The site on this ribosomal-protein-alanine N-acetyltransferase from Thalassovita posed a problem of mixed chemistry. Its strands carried acidic, basic and hydrophobic side chains close together, bordered by loops and a largely polar helix, so a binder had to cover nonpolar surface while accommodating charges of both signs. All structures and binding effects described here were computed, and none was measured.

Target sequence: MTDEELARIHRAAFSAQRPWTASEFQSLQQSPHVFLVCSDHAFALGRVIAGEAELLTLATEPVFQGQGQGRSVLEQYHATARTRGAETSFLDVAENNLAALHLYRTAGYDQTAKRPGYYRQPDGSTVAALLLARSLISGWSKSTPES

Starting 71-residue minibinder: NPIDAEEIMEKIRNAKTVLEAVLFRREYESAFRRAMDEGDVTSEDFEEYLKNRALFDDAILERAAELKRQQ

A model of the two together, with the target as the first chain:
């Protein structure tokens, strides 16, 4: 997937905010810590440093939303992040982005913080950003009861 | 009124955990993304932002190594 295709998909998926440009996608990918995962109609851009993964953006072409494309690239992002040594993943999402919140929460993300007034809407109002996080290591420890 | 990159660098270098250091860098990036969304960013500001991101990544890796040595 080219930088122009990333920018096109991002612009189509995020119509209420300034779309990222092809040049911005190119610049982000010059970092050795940044990685791209993609399908035919969706992509995720991630970063892993020192065991922490950050989902920088995830976009699905609007016509293909609701068909599991976003879930598929999110799972690819998790697999790649694990291969790069990540133990946790985190992201920001607007509190009013109900579709994204559903996707992330059903993928095991939980809210860890809220930043009021973070996103400015076209009408001048603001919405909060939610910081979501999850573990990328499936940990279950059997402990012997001590009581 | 962008977040002072030198202030963020000092916070990273003194972070008590790797996650704390990463979150300081995220604070800087989040503020910059808001400025970009509002149209308050020149191309020179964006190039400086990219340079600072790389410097913060290096500082996080250095701090992570320091914290590991202290264990």
């Amino acid at each position: 997937m080219t930088d122009e295709e990333l920018a096109r998909i991002h612009r189509a998926a995020f119509s209420a905010q300034r779309p990222w440009t092809a040049s911005e996608f190119q610049s982000l990918q010059q970092s050795p810590h940044v990685f791209l995962v993609c399908s035919d109609h969706a992509f995720a851009l991630g970063r892993v440093i020192a065991g922490e993964a950050e989902l920088l953006t995830l976009a699905t072409e609007p016509v293909f939303q609701g068909q599991g494309q976003g879930r598929s690239v999110l799972e690819q992002y998790h697999a790649t992040a694990r291969t790069r040594g990540a133990e946790t993943s985190f992201l920001d999402v607007a509190e009013n982005n109900l579709a994204a919140l559903h996707l992330y929460r059903t993928a095991g993300y939980d809210q860890t913080a809220k930043r009021p007034g973070y996103y400015r809407q076209p009408d001048g109002s603001t919405v909060a950003a939610l910081l979501l996080a999850r573990s990328l290591i499936s940990g279950w420890s059997k402990s012997t009861p001590e009581s | 009124n962008p977040i002072d990159a030198e202030e963020i660098m000092e916070k990273i270098r003194n972070a008590k955990t790797v996650l704390e250091a990463v979150l300081f860098r995220r604070e800087y990036e989040s503020a910059f993304r808001r400025a970009m969304d509002e149209g308050d960013v020149t191309s020179e500001d964006f190039e400086e932002y990219l340079k600072n991101r790389a410097l913060f990544d290096d500082a996080i890796l250095e701090r992570a190594a320091e914290l590991k040595r202290q264990q």

The binder's second helix lay across the target's R47, E52, E54, F90 and D92, while its third helix met the target's S27, H33 and I49. Each design was made from the current lead, initially this starting sequence, and compared with it.

R25K+E38F was computed to be unfavorable. In the binder's second helix, R25 had rested against the target's R47 and formed a salt bridge with its E54. Lysine kept only the like-charge proximity to R47. At position 38, phenylalanine replaced a salt bridge to the target's R120 with simple packing. Both mutations gave up an ion pair, but their costs could not be separated.

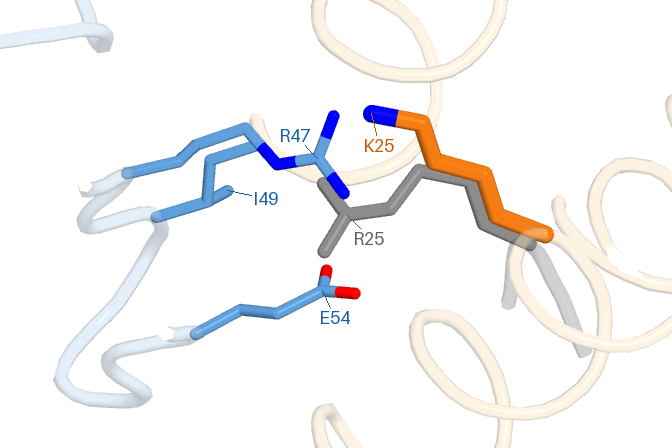
R25K beside target R47, I49 and E54, with the old side chain gray, the new one orange and the target's residues blue. Throughout, dashed lines are the polar contacts of just the one model drawn; the text counts only contacts that most of the models share.

With E29D+R34L, predicted affinity fell. The shorter aspartate kept the salt bridge from binder position 29 to the target's R47 and no longer sat close to the target's like-charged E54. Position 34 lost only a glancing contact with the target's Y118. These modest changes did not explain the decline.

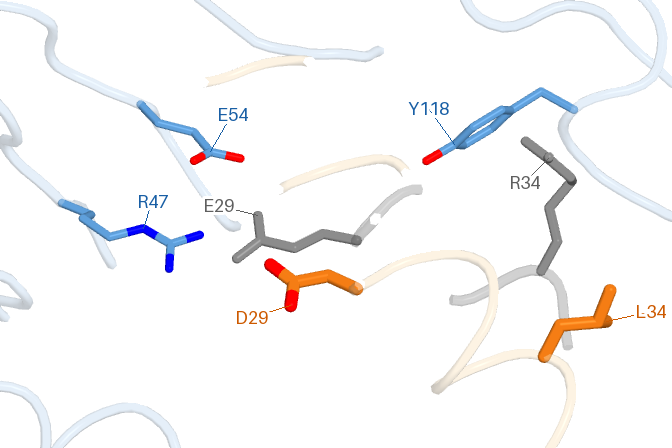
E29D+R34L with target R47, E54 and Y118.

L61F, in the third helix, was predicted to destabilize the complex. Leucine had leaned on the target's I49, and phenylalanine reached both I49 and A50. The rigid ring may have fitted this spot less comfortably, despite touching more of it.

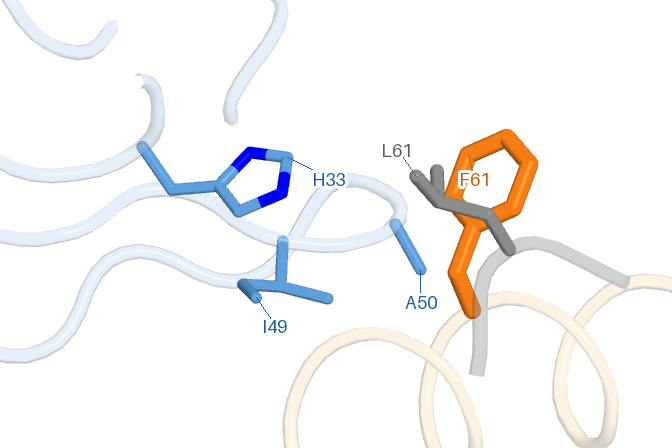
L61F near target H33, I49 and A50.

M36V raised predicted affinity and became the current lead. Methionine, in the second helix, had only grazed the target's R18 and E24, and valine made no persistent contact at all. Elsewhere, binder R53 gained a hydrogen bond to the backbone of target S27, while binder F46 came away from target E24. Any benefit was probably indirect, perhaps through a small adjustment in how the helices sat.

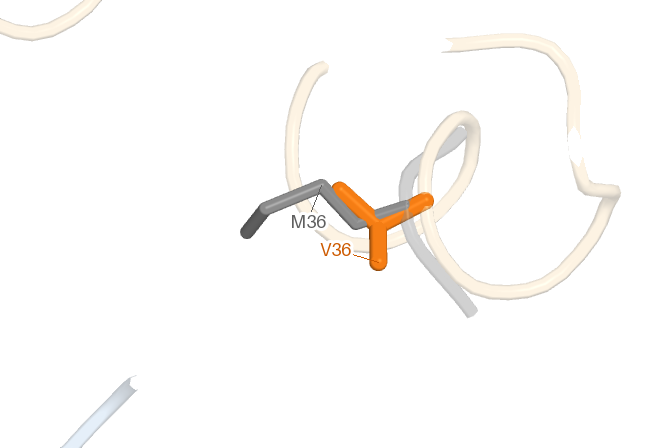
M36V, with the old binder laid onto the new pose and no target residue close enough to draw.

L23W was computed to be strongly unfavorable. Leucine, in the second helix, had sat against the target's F90 and L131, a natural hydrophobic match. Tryptophan kept L131 but left F90 and extended to the target's D92, R115 and Y118. Pushing a bulky ring into this more polar, charged neighborhood was a plausible source of the penalty.

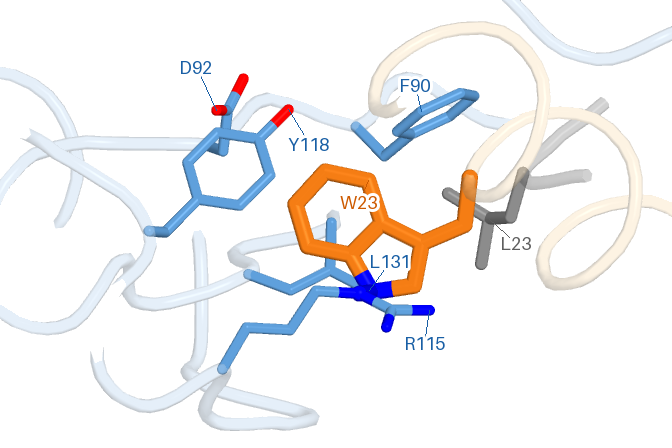
L23W among target F90, D92, R115, Y118 and L131.

Predicted affinity dropped sharply with V18F. The binder's valine, early in the second helix, had nestled against the target's A50 and E52. With phenylalanine there, the binder could not be placed reliably, so no new contacts could be read. The ring may simply have been too large for so close an approach.

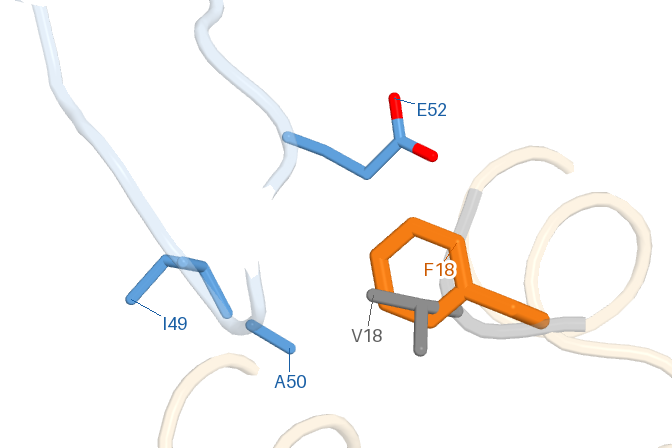
V18F with target I49, A50 and E52.

L19P was predicted to destabilize the complex severely. Leucine had touched the target's E52 and F90, whereas proline retained only E52. Binder L23 also lost the target's F90 and L131, and binder V18 lost E52. Proline lacks an amide hydrogen and restricts the backbone, so it may have disturbed this end of the second helix and the neighboring contacts with it.

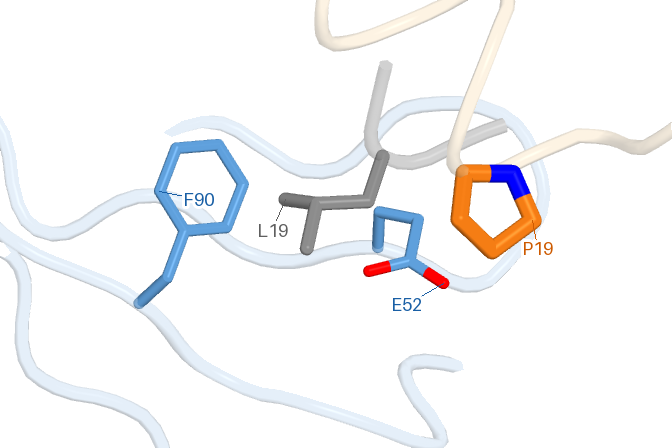
L19P beside target E52 and F90.

V22S+R25W brought a large fall in predicted affinity. Serine still touched the target's F90, but offered the ring a small polar group in place of valine's hydrocarbon. Tryptophan lay against the target's R47 and E54 without arginine's salt bridge, and binder E29 lost its own bridge to R47, although binder D57 gained one. Either poorer hydrophobic cover or crowding around R47 could have been responsible.

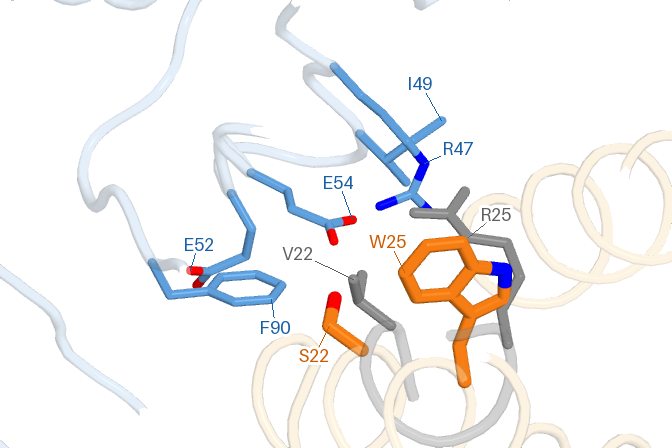
V22S+R25W with target R47, I49, E52, E54 and F90.

For D37F, the computed effect was strongly unfavorable. Aspartate, late in the second helix, had both packed and formed a salt bridge with R18 in a target loop. Phenylalanine kept only the packing. The lost charge pairing may have mattered, but so may the arrival of a large hydrophobic ring at a polar edge.

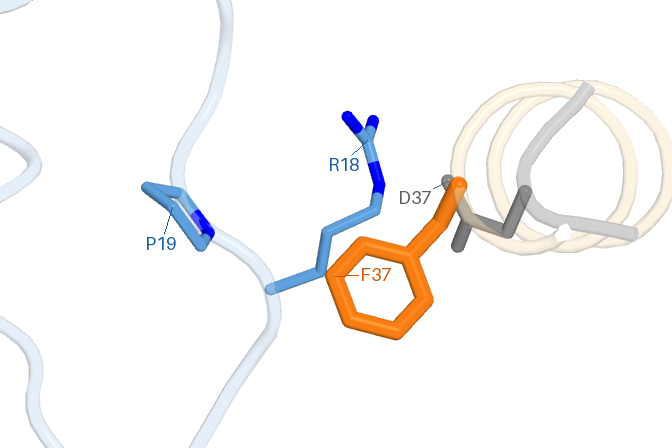
D37F next to target R18 and P19.

V22I was predicted to stabilize the complex and was carried forward. In the current lead, valine had contacted only the target's F90, while isoleucine reached its I49 and E52 as well. One extra carbon apparently filled the space between these strand residues more completely, while keeping the branched, nonpolar character that suited F90.

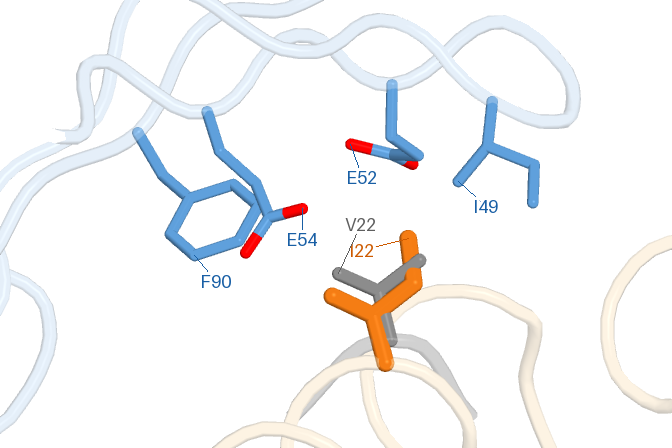
V22I among target I49, E52, E54 and F90.

Predicted affinity rose with R25L+F46Y, which became the current lead. Leucine kept contact with the target's R47 and removed the like-charge pairing, at the price of the salt bridge to target E54. In the third helix, F46 had only brushed the target's S27, whereas tyrosine settled against it and hydrogen-bonded to the backbone of target S23. Binder D57 also gained a hydrogen bond to target S31. Neither mutation was tested alone, but the pair showed that the salt bridge from position 25 could be spared.

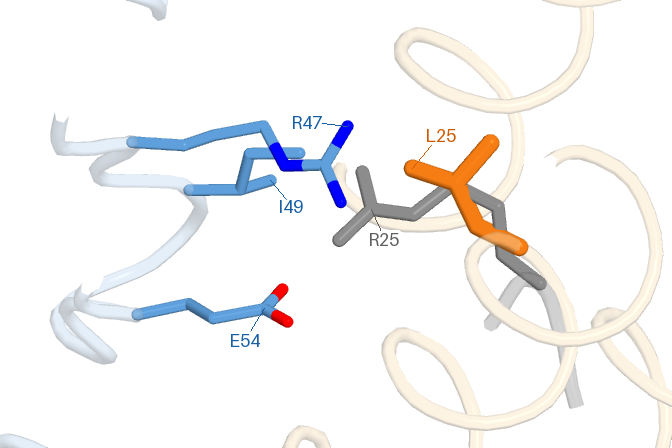
R25L beside target R47, I49 and E54.

R33K was computed to be unfavorable. The binder's arginine, in the second helix, had lain along the target's R18 and E24, despite sharing a charge with R18. Lysine lost that packing and kept the like-charge proximity. The broad, flat guanidinium group, which can stack against another arginine, probably supplied something a simple amine could not.

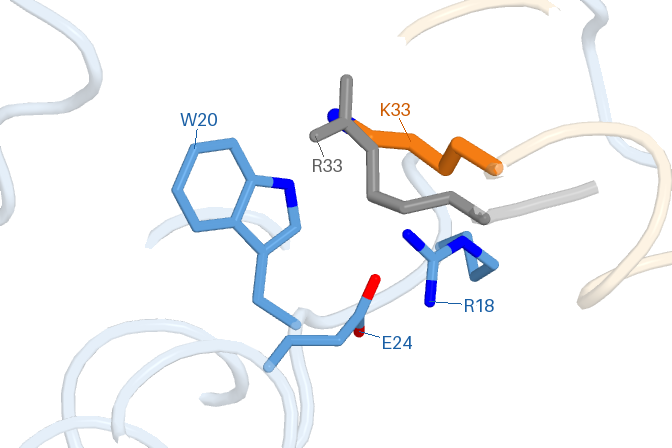
R33K near target R18, W20 and E24.

V18A left predicted affinity essentially unchanged and was not kept. Alanine made only light contact with the target's A50 and E52, where valine had fitted snugly, and binder I22 regained a contact with target I49. Taken with the phenylalanine result, this suggested that position 18 needed to stay small more than it needed to fill space.

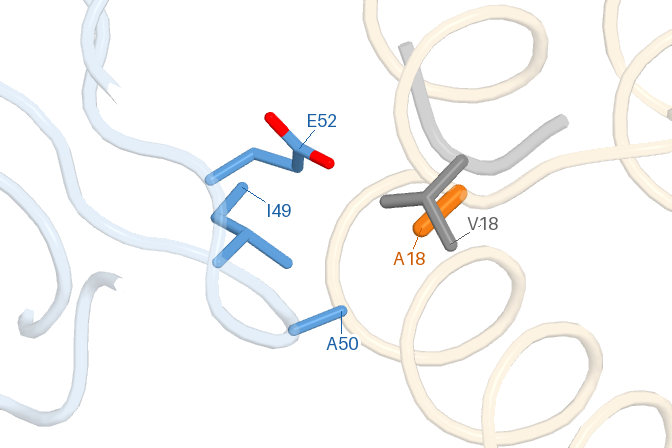
V18A with target I49, A50 and E52.

R26F was predicted to be highly destabilizing. From the middle of the second helix, arginine had formed salt bridges with the target's E54 and D92, though it also lay near the target's R115. Phenylalanine touched D92 and the target's Y118 but could compensate neither carboxylate. This acidic pair appeared to need a positive partner.

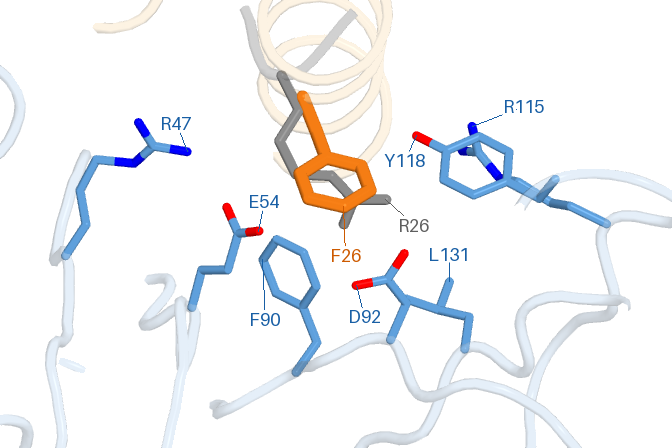
R26F among target R47, E54, F90, D92, R115, Y118 and L131.

With E29W+D57W, predicted affinity fell steeply. Binder E29 had paired with the target's R47, while D57, in the third helix, had hydrogen-bonded to the target's S31 and touched its H33. The double mutant had no dependable modelled position on the target. Added bulk and lost polar interactions were both possible causes, and neither tryptophan could be singled out.

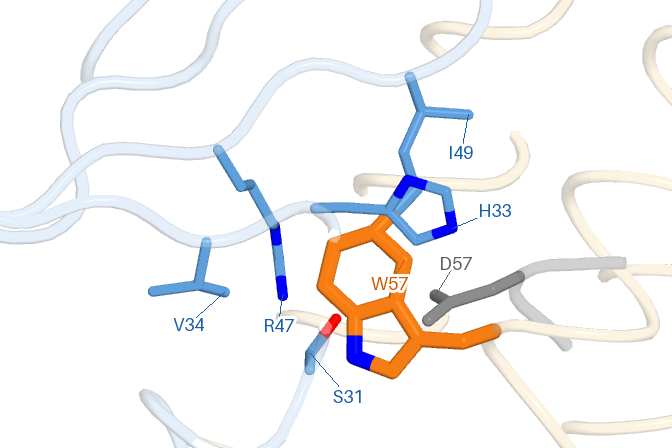
D57W near target S31, H33, V34, R47 and I49.

E29K+L50G was also computed to be strongly unfavorable. The charge reversal gave binder position 29 a salt bridge to target E54, but turned its attraction to target R47 into a like-charge encounter. Binder L25 lost contact with R47 too. In the third helix, L50 had only skimmed the target's S27 and Q30, so glycine removed little interface, although it could have weakened the helix itself. The pairing left the cause open.

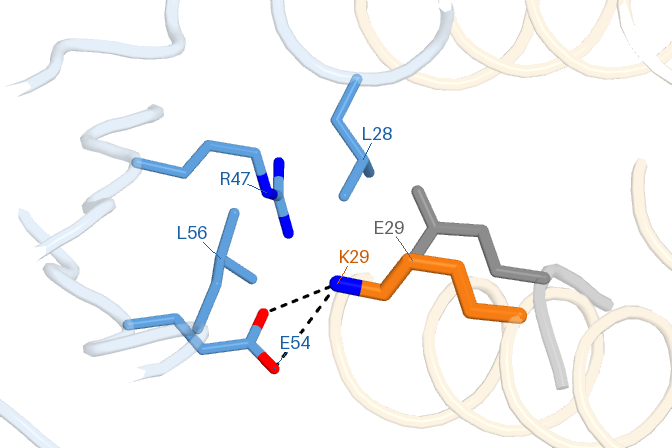
E29K with target L28, R47, E54 and L56.

L50Y lowered predicted affinity by a large margin. Tyrosine pressed against the target's S27, where leucine had made only slight contact with S27 and Q30. The contacts offered no clear reason for so large a loss, though the ring may have been hard to accommodate beside the target's helix.

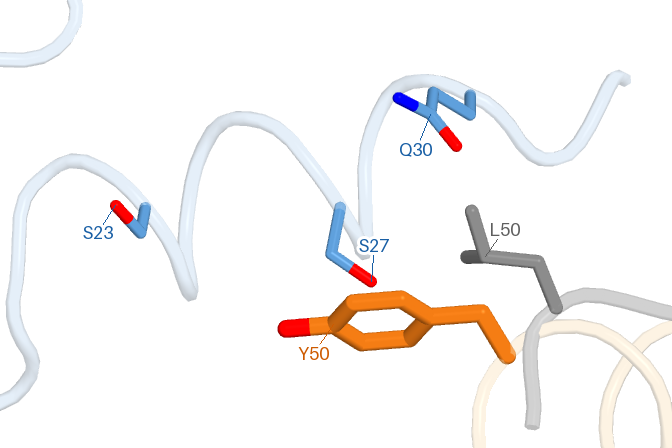
L50Y beside target S23, S27 and Q30.

R26K+D57I was predicted to stabilize the complex and became the current lead. Lysine preserved the salt bridges to the target's E54 and D92, added contact with its F90, and no longer sat close to its R115. Isoleucine gave up the hydrogen bond to target S31 but kept H33 and added I49, a suitable partner for a branched hydrocarbon. Binder L25 came away from target R47. Both mutations made chemical sense, and the gain could only be assigned to the pair.

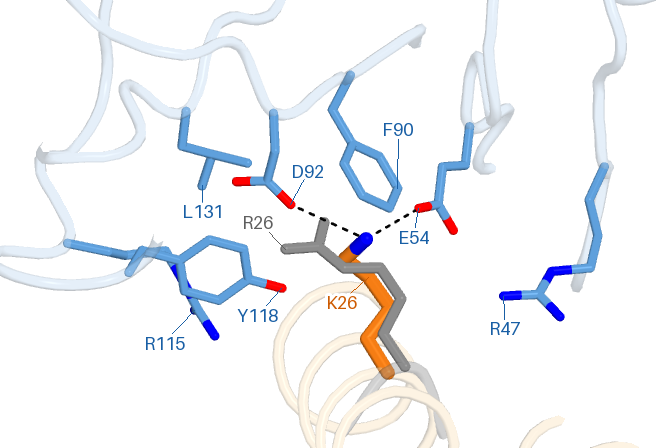
R26K among target R47, E54, F90, D92, R115, Y118 and L131.

D37G+D40K made no appreciable difference to predicted affinity and was not adopted. Glycine abandoned the salt bridge to the target's R18, and binder R33 lost its packing there as well. Position 40, in a binder loop, had no lasting target contact as either residue. Unless the lysine compensated indirectly, the bridge was dispensable, which pointed to the ring itself as the likelier problem in D37F. It also suggested that lost packing on R18 was not the whole explanation for R33K.

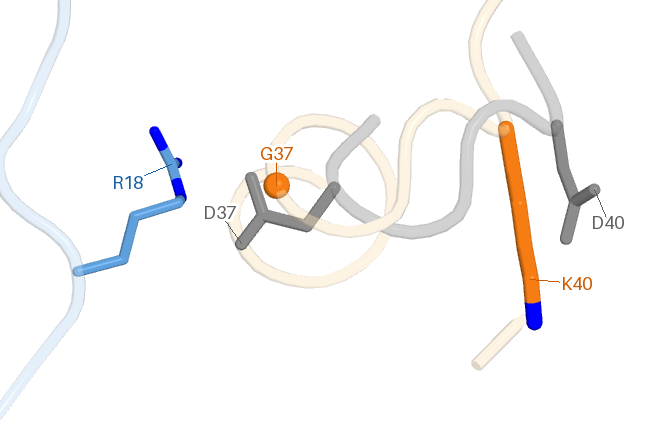
D37G+D40K with target R18.

The best design overall was the one produced by R26K+D57I, which carried V22I+R25L+R26K+M36V+F46Y+D57I relative to the start. Its predicted affinity was far higher than that of the starting binder, and its interface was modelled with confidence.

Final sequence: NPIDAEEIMEKIRNAKTVLEAILFLKEYESAFRRAVDEGDVTSEDYEEYLKNRALFIDAILERAAELKRQQ

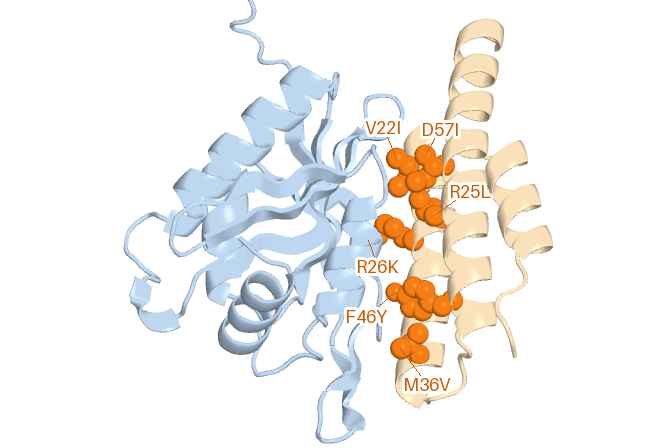
The whole final complex, with the target pale blue, the binder pale orange and the side chains that differ from the start as orange spheres.

Taken together, the predictions favored aliphatic side chains over the target's hydrophobic strand residues and well-placed charges alongside them. Around target F90, that meant leucine at binder positions 19 and 23 and isoleucine at 22, with a small residue at 18 facing target A50. Target I49 was covered by binder I57, I60 and L61. The target's E54 and D92 called for a positive residue at binder position 26, and its R47 was paired with glutamate at 29 in every lead. Toward the target's R18 and E24, arginine was preferred to lysine at binder position 33. Along the target's helix, binder Y46 and R53 lay near S27 and offered hydrogen-bond donors to the backbone, while a shorter side chain at 36 seemed to help indirectly. The support for L25, K26, Y46 and I57 came only from paired mutations.

The predictions disfavored proline at binder position 19, loss of the positive charge at 26, and large aromatic rings at 18, 23, 26, 37, 50 and 61. Several of those rings made additional contacts and still lowered predicted affinity, so the size and chemistry of a side chain were a better guide than how much of the target it touched.